# Editing an antibody Fv against an XRE family regulator from Conexibacter

The target is an XRE family transcriptional regulator from Conexibacter, or possibly one domain of it. The site is a mostly helical surface with short connecting loops, where acidic and basic side chains mix with small and hydrophobic ones.

Target sequence: MREPSPYLSAFARTLRRQRRKQDLSQEALADASGVSAKHIGEIERENKEPGITTALRLVDGLEEPLGEFFTRVEDRLRGG

The binder is an antibody Fv, made of a heavy and a light variable domain.

Starting design: VH: EVQLQESGPSLVKPSQTLSLTCSVTGDSVTSGSQSWIRKFPGNKLEYMGYISPKGETNYHPSLKSRISITRDTSKNQHYLQLSSVTTEDTATYYCANYRTFYWGEGTLVTVSA VL: DIVLTQSPATLSVTPGDSVSLSCRASQSVLPFLHWYQQKSHESPRLLIKYINVLQSGIPSRFSGSGSGTDFTLSINSVETEDFGMYFCQQRGSLPKTFGGGTKLEIK

This is the structural model for those sequences.
């Protein structure tokens, strides 16, 4: 199995952290975002890379401004 | 089952403050952002603003000087206040949950001398 | 503000007809375009979120599509329970905005 890219890893870890911070199950985020709970799990386990539309739906389901979310992704990419 | 119910006066005089309550049952008022939306005569809808799970607010720019959305988590309620009303504020007011897209039943408020 | 222009304003049809309702945005809102139905004396009900995700409990005769700035709600074989108002909503840009609505009425 190939190792996930740093970009997928940063996105996936940011997604999981922000979801858990809001006490949302993967199923609750699925309801909010229109992305299946199975797909969310695969993304968070870094087994599948989301397309841009899927990523946007997920971030909107978290009710987090896109810029703030992706600033967190960038921070993880820089080691931070 | 989740229910949202608006309450407050049905008649408000011009220049006064319109105050409405949204009572939430079956879910926590902090489970997602809580919104206020109004429907004018003629079926025009306006998204007035919301209060986030963290308590942060965002308001329609045209209302920003007159609107306040607050909440009381112990009562599981959130509130709309709109100051300095005119007859143009006559509308059916709805509370809604942002994340689930669910709306309350709505309450008609008439602004009239 | 992103303006959503719904057309037609009124659509008169016979039950069994298939129809398409249009929502045009002044700027791209992809994928943050949602559709509601509001029947007389009821609050709005979500039909479709994120352009094409049909909500649980909504009949499969409803579907959504679109790209860029042009979005469509389609109803295959309209039933008598479908008459009422239909609104699109964008949540991609502040302030969140609605279209002016399309009234679906019996011919």
């Amino acid at each position: 199995m190939r190792e996930p890219s740093p970009y997928l890893s940063a996105f996936a870890r940011t997604l999981r952290r922000q979801r858990r911070k809001q006490d949302l199950s993967q199923e609750a985020l699925a309801d909010a975002s229109g992305v299946s709970a199975k797909h969310i799990g695969e993304i968070e386990r870094e087994n599948k890379e989301p397309g841009i539309t899927t990523a946007l739906r997920l971030v909107d389901g978290l009710e987090e401004p896109l810029g703030e979310f992706f600033t967190r992704v960038e921070d993880r990419l820089r080691g931070g | 089952e989740v229910q949202l119910q608006e309450s407050g006066p049905s008649l408000v005089k011009p220049s006064q403050t319109l105050s409405l309550t949204c009572s939430v049952t079956g879910d926590s008022v902090t489970s997602g952002s809580q919104s206020w939306i109004r429907k004018f005569p003629g079926n025009k809808l306006e998204y007035m603003g919301y209060i986030s799970p963290k308590g942060e607010t965002n308001y329609h720019p045209s209302l920003k000087s007159r609107i306040s959305i607050t909440r009381d988590t112990s009562k599981n309620q959130h509130y709309l206040q709109l100051s300095s009303v005119t007859t143009e504020d006559t509308a059916t007011y709805y509370c809604a949950n942002y994340r689930t897209f669910y709306w309350g039943e709505g309450t008609l408020v008439t602004v009239s001398a | 503000d992103i303006v959503l222009t719904q057309s037609p304003a009124t659509l008169s049809v016979t039950p069994g007809d298939s129809v398409s309702l249009s929502c045009r945005a002044s700027q791209s809102v992809l994928p943050f375009l949602h559709w509601y139905q509001q029947k007389s004396h009821e609050s709005p009900r979500l039909l479709i979120k994120y352009i094409n995700v049909l909500q649980s409990g909504i009949p499969s005769r409803f579907s959504g599509s679109g790209s860029g700035t042009d979005f469509t709600l389609s109803i295959n074989s309209v039933e008598t329970e479908d008459f009422g108002m239909y609104f699109c909503q964008q949540r991609g840009s502040l302030p969140k905005t609605f279209g002016g609505g399309t009234k679906l009425e019996i011919k």

Residues are numbered sequentially along each chain, not by an antibody scheme. Binder residues are marked heavy or light, and all others belong to the target.

The structures and outcomes here are model predictions, so experiments could tell a different story. Each variant is an edit to the baseline, the best design up to that point.

## Heavy R99S

This variant scores below the baseline. Heavy R99, in CDR-H3, forms a salt bridge with E63, hydrogen bonds to Q22 and the backbone of G61, and lies against L24 and A32. With serine, the model cannot place the binder with confidence.

Arginine offers a long stem for hydrophobic neighbors and a charged tip that donates several hydrogen bonds. Serine is probably too short to do either job here, so heavy R99 stays.

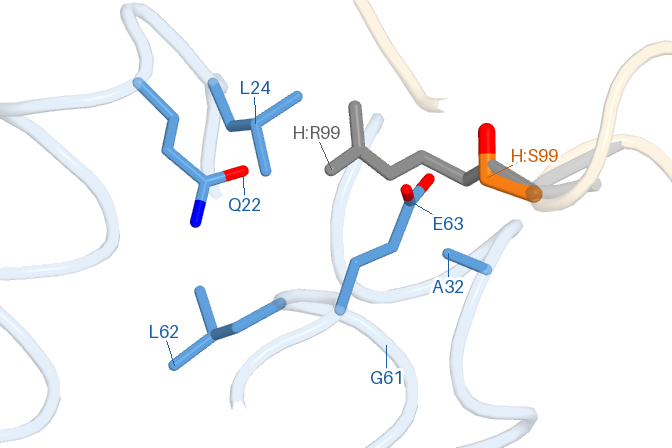
Heavy R99S laid onto the earlier pose near Q22, L24, A32, G61 and E63, with the old side chain gray, the new one orange and target residues blue. Throughout, dashed lines are the polar contacts of just the one model drawn; some don't hold up in repeat predictions, and the text doesn't count them.

## Light Y50E

Glutamate here lands below the baseline. Light Y50, in CDR-L2, rests against S33, R57 and D60. It hydrogen bonds to D60 and the backbone of A32, while its own backbone bonds to R57.

The variant has no reliable pose to inspect. Glutamate could in principle pair with R57, but it gives up the ring and the hydroxyl, and may bring negative charge close to D60.

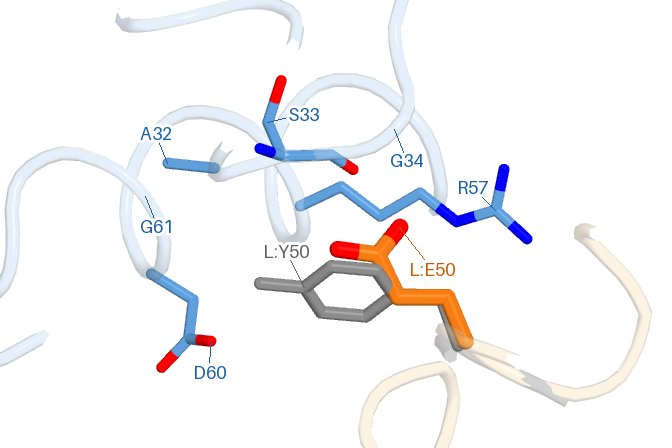
Light Y50E laid onto the earlier pose, with A32, S33, R57 and D60.

## Light Y50D

Aspartate also scores below the baseline, again without a dependable pose. It carries glutamate's charge on a shorter arm and is unlikely to span the gap between A32 and D60 as tyrosine does. Having R57 nearby does not seem enough to make an acid suitable.

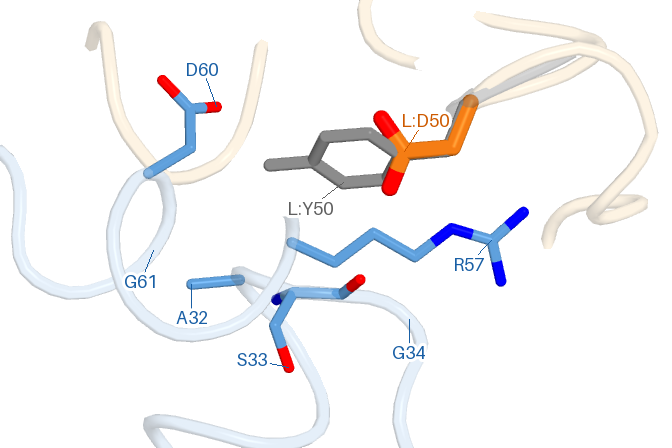
Light Y50D laid onto the earlier pose, with A32, S33, R57 and D60.

## Heavy V29R

The variant scores above the baseline. Neither valine nor arginine at this CDR-H1 position touches the target steadily, so the contacts do not explain the gain. Added positive charge might suit a site with several acidic residues, or the loop might settle differently, but both are guesses. Heavy V29R is carried forward.

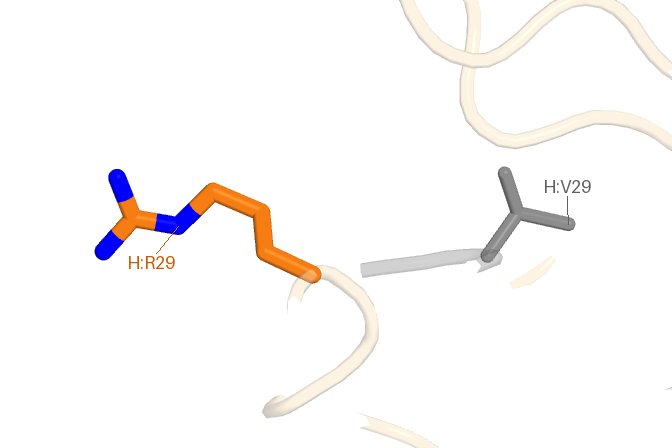
Heavy V29R, with the old binder laid onto the new pose and no target residue close enough to draw.

## Heavy P53Y

Tyrosine lifts the score above the baseline. Heavy P53, in CDR-H2, has no lasting contact with the target, whereas heavy Y53 lies against Q22 and E63 and hydrogen bonds to E64.

The larger side chain appears to reach surface that proline leaves unused. A ring with a polar tip suits such a spot, since it can cover the stems of glutamine and glutamate and still bond with their ends. Heavy P53Y joins heavy V29R in the baseline.

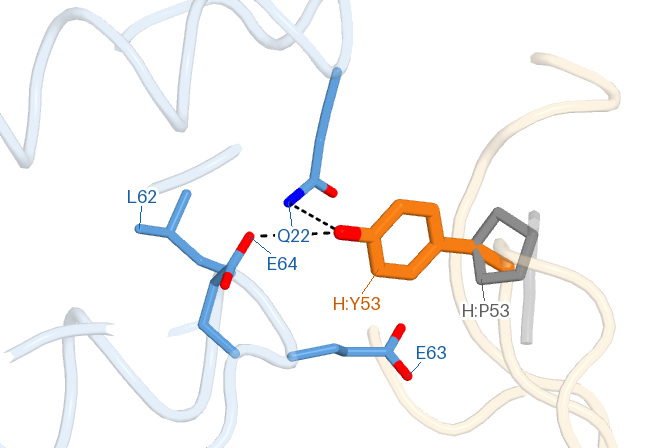
Heavy P53Y beside Q22, L62, E63 and E64.

## Light Y50P

With proline, the score falls far below the baseline, and the binder's placement becomes uncertain. Proline has neither an aromatic face to lay against S33 and R57 nor a hydroxyl for hydrogen bonding. It also restricts the backbone, which could reshape CDR-L2 and add to the cost of losing tyrosine.

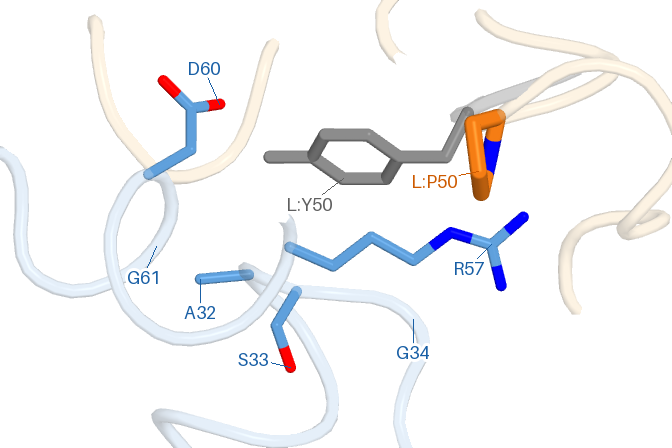
Light Y50P laid onto the earlier pose, with A32, S33, R57 and D60.

## Light S93F

This one scores about level with the baseline. Neither side chain at this CDR-L3 position makes steady contact, so the added ring seems to find nothing to cover. A salt bridge that the baseline has by now formed between light R91 and D60 disappears, with little net effect. The edit is not kept.

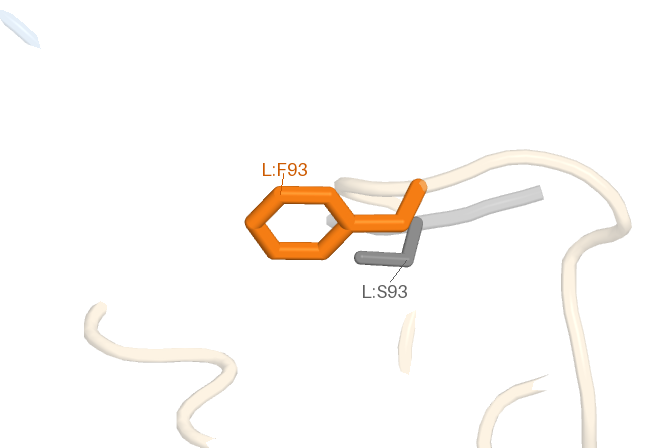
Light S93F, with no target residue near enough to draw.

## Light I51A

Alanine comes out above the baseline. This CDR-L2 position has no steady contact before or after, but the interface shifts elsewhere. Heavy T30 comes to rest against A28, heavy Y53 loses its hydrogen bond to E64, and light V53 eases away from G34.

A smaller neighbor for light Y50 may let the Fv seat itself a little differently, though these mixed changes give no clear cause. Light I51A is added to the baseline.

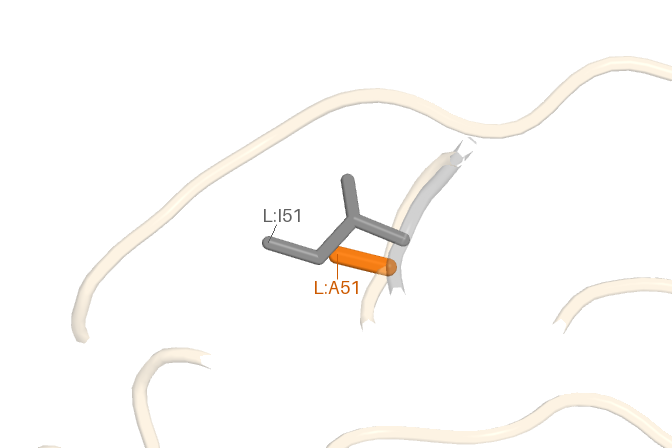
Light I51A, with no target residue close enough to be shown.

## Heavy Y53T

Threonine drops the score below the baseline. Heavy Y53 now hydrogen bonds to Q22 and lies against Q22 and E63. Threonine keeps none of this, and the contact between heavy T30 and A28 goes too.

Threonine has a hydroxyl, but holds it close to the backbone. Both it and the original proline fall short of the target, which suggests that reach is what tyrosine contributes. Heavy Y53 remains.

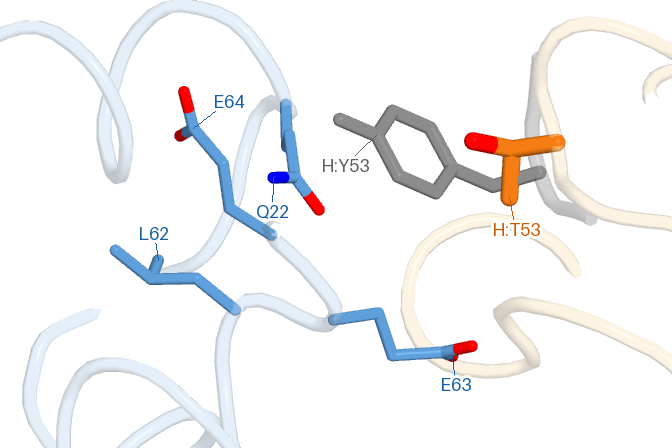
Heavy Y53T beside Q22, L62, E63 and E64.

## Light Y50M

The methionine variant scores far below the baseline and yields no trustworthy pose. Methionine is long and hydrophobic, but cannot donate tyrosine's hydrogen bonds or match its flat, rigid face. Greasy bulk alone appears insufficient among A32, S33, R57 and D60.

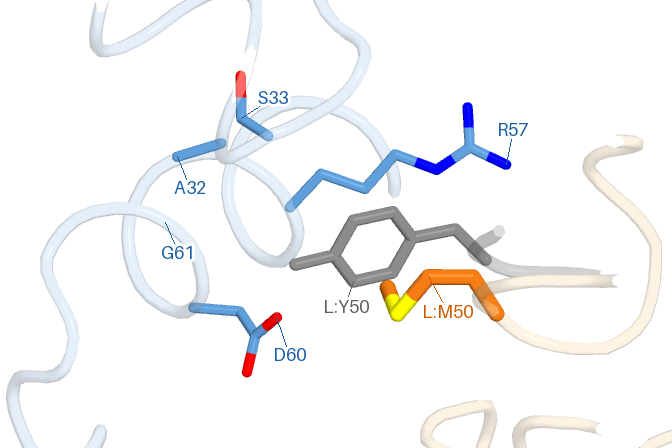
Light Y50M with A32, S33, R57, D60 and G61.

## Light Y50H

Histidine ends up far below the baseline, with the pose again unresolved. It is aromatic and can hydrogen bond, but its ring is smaller and its polar atoms sit nearer the backbone. It plausibly cannot reach the partners that tyrosine has in A32 and D60.

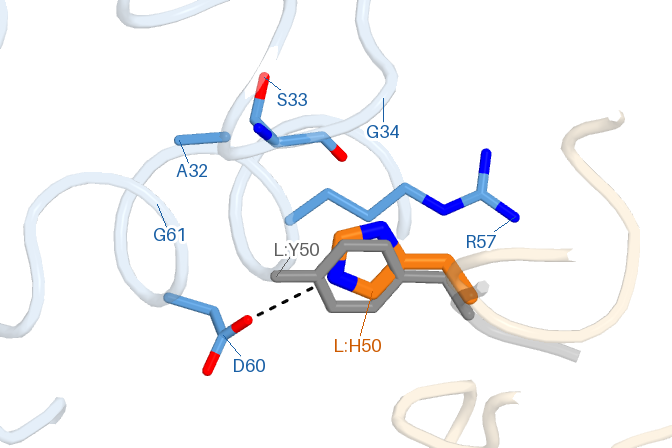
Light Y50H with A32, S33, G34, R57 and D60.

## Light R91Y

This edit puts the score far below the baseline. Light R91, in CDR-L3, forms a salt bridge with D60. Tyrosine still hydrogen bonds to D60 and lies against it, but the charge pairing is gone, and light P31 and light F32 both lose contact with L56.

The salt bridge also vanished with light S93F at little cost, so charge is probably only part of the explanation. The ring may disturb the way CDR-L1 covers the hydrophobic L56. Light R91 is retained.

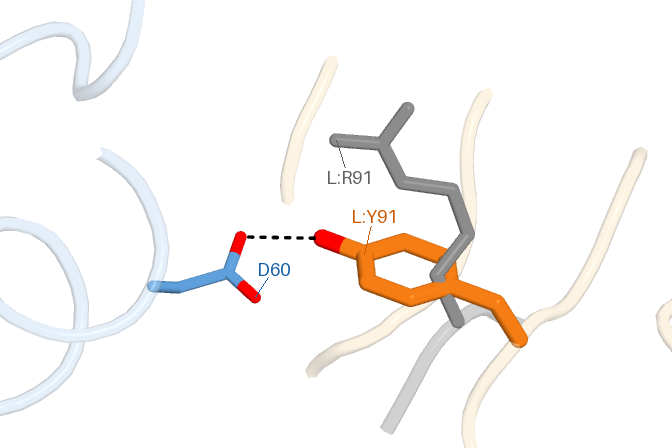
Light R91Y next to D60.

## Light V53N

Asparagine scores below the baseline. Like valine, it only grazes G34 and R57 from this CDR-L2 position, and its amide finds no hydrogen bond to the target.

Elsewhere, heavy Y53 regains its bond to E64 and light P31 meets R57, while heavy T30 leaves A28. New contacts evidently need not mean a higher score, and the cause of the drop is unclear. Light V53 stays.

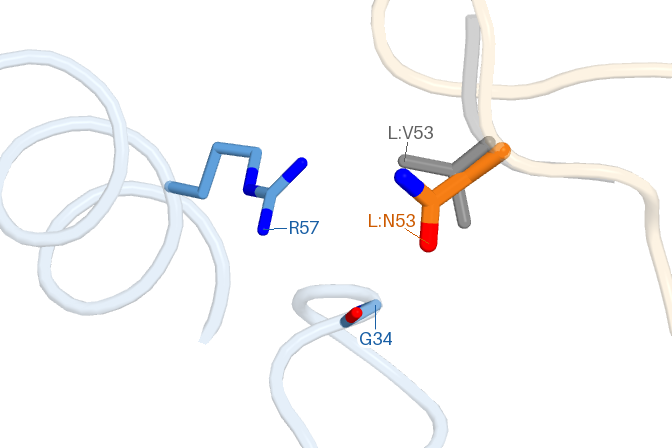
Light V53N near G34 and R57.

## Light Y50D on the updated baseline

Aspartate now scores far below the baseline, once more with no reliable pose. The design has acquired heavy V29R + heavy P53Y + light I51A since this edit was first tried. Those changes apparently cannot make up for losing tyrosine's packing and its hydrogen bonds to A32 and D60.

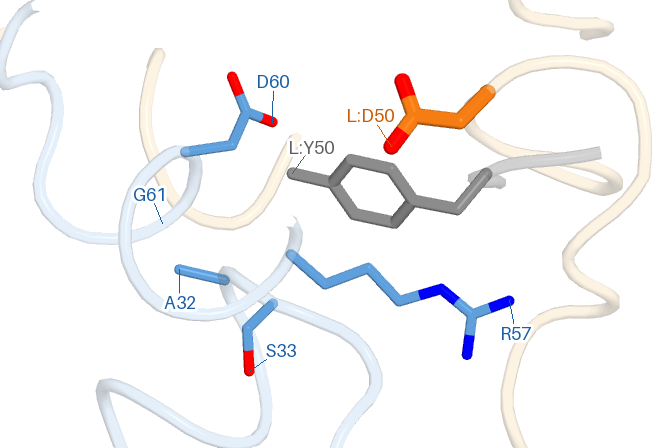
Light Y50D with A32, S33, R57, D60 and G61.

## Light Y50W

Tryptophan leaves the score far below the baseline, and the model settles on no convincing pose. It supplies an aromatic face and a hydrogen bond donor, but is wider than tyrosine and points that donor in another direction. Taken with the other substitutions here, this suggests a need for tyrosine's particular shape, a flat ring with a hydroxyl at the far end.

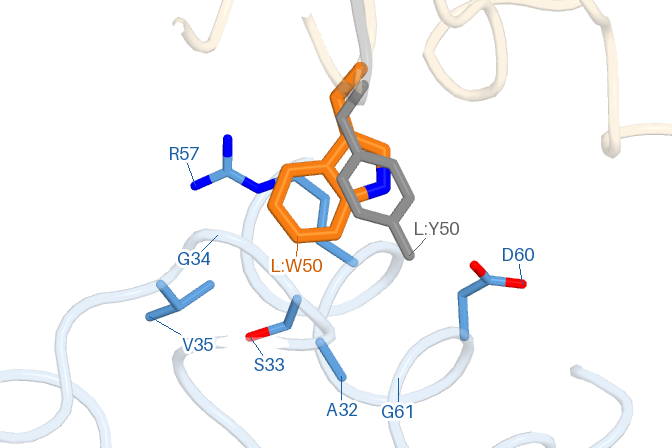
Light Y50W laid onto the earlier pose, with A32, S33, V35, R57 and D60.

## Heavy K54N

The variant scores below the baseline. Heavy K54, in CDR-H2, sits close to the like charge of R72, so a neutral side chain might be expected to help. Yet asparagine makes no steady contact, and neighboring heavy Y53 loses its hydrogen bond to Q22.

Lysine may help position the loop, or offer a loose attraction to acidic residues such as E68, though neither idea is tested. Heavy K54 is kept.

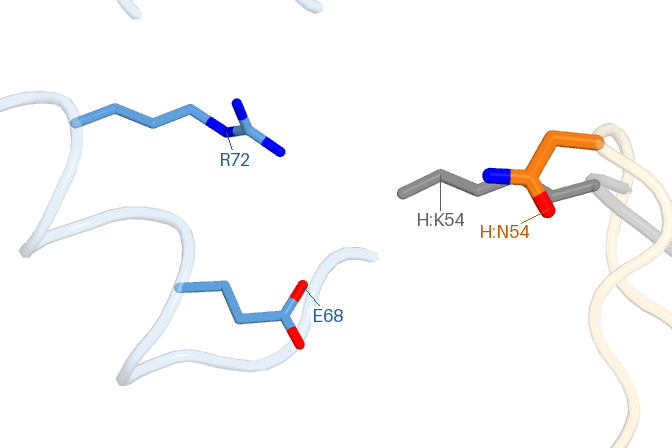
Heavy K54N near E68 and R72.

## The resulting design

The best design overall is heavy V29R + heavy P53Y + light I51A. It scores far above the start, and its predicted interface is moderately confident. Of the three edited residues, only heavy Y53 touches the target steadily.

Final design: VH: EVQLQESGPSLVKPSQTLSLTCSVTGDSRTSGSQSWIRKFPGNKLEYMGYISYKGETNYHPSLKSRISITRDTSKNQHYLQLSSVTTEDTATYYCANYRTFYWGEGTLVTVSA VL: DIVLTQSPATLSVTPGDSVSLSCRASQSVLPFLHWYQQKSHESPRLLIKYANVLQSGIPSRFSGSGSGTDFTLSINSVETEDFGMYFCQQRGSLPKTFGGGTKLEIK

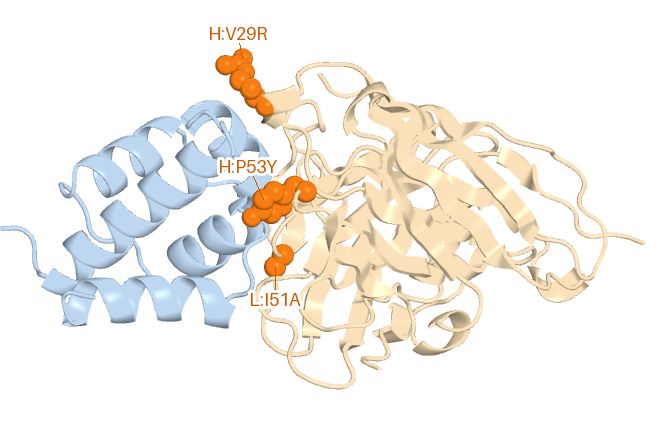
The whole final complex, with the target pale blue, the binder pale orange and the side chains that differ from the start as orange spheres.

## What this target wants

The predictions favor an interface organized around two target acids, D60 and E63. Around D60, they favor tyrosine at light 50, which also reaches A32, S33 and R57, and arginine at light 91. Light P31 and light F32 supply hydrophobic cover for L56.

Around E63, they favor a long, positively charged arginine at heavy 99 and a far-reaching tyrosine at heavy 53, both of which also engage Q22. Heavy S33 bonds to E63, heavy Y98 touches both acids, and light K49 bonds to the backbone of D31, although no variant tests these three.

The predictions also prefer arginine at heavy 29, alanine at light 51, valine at light 53 and lysine at heavy 54, for reasons the contacts leave open. They argue against replacing light Y50, even with another aromatic, against shortening heavy R99 or heavy Y53, and against trading light R91 for tyrosine. Bulk at light 93 brings no predicted gain, and a like-charge pair such as heavy K54 and R72 should not be assumed to need fixing.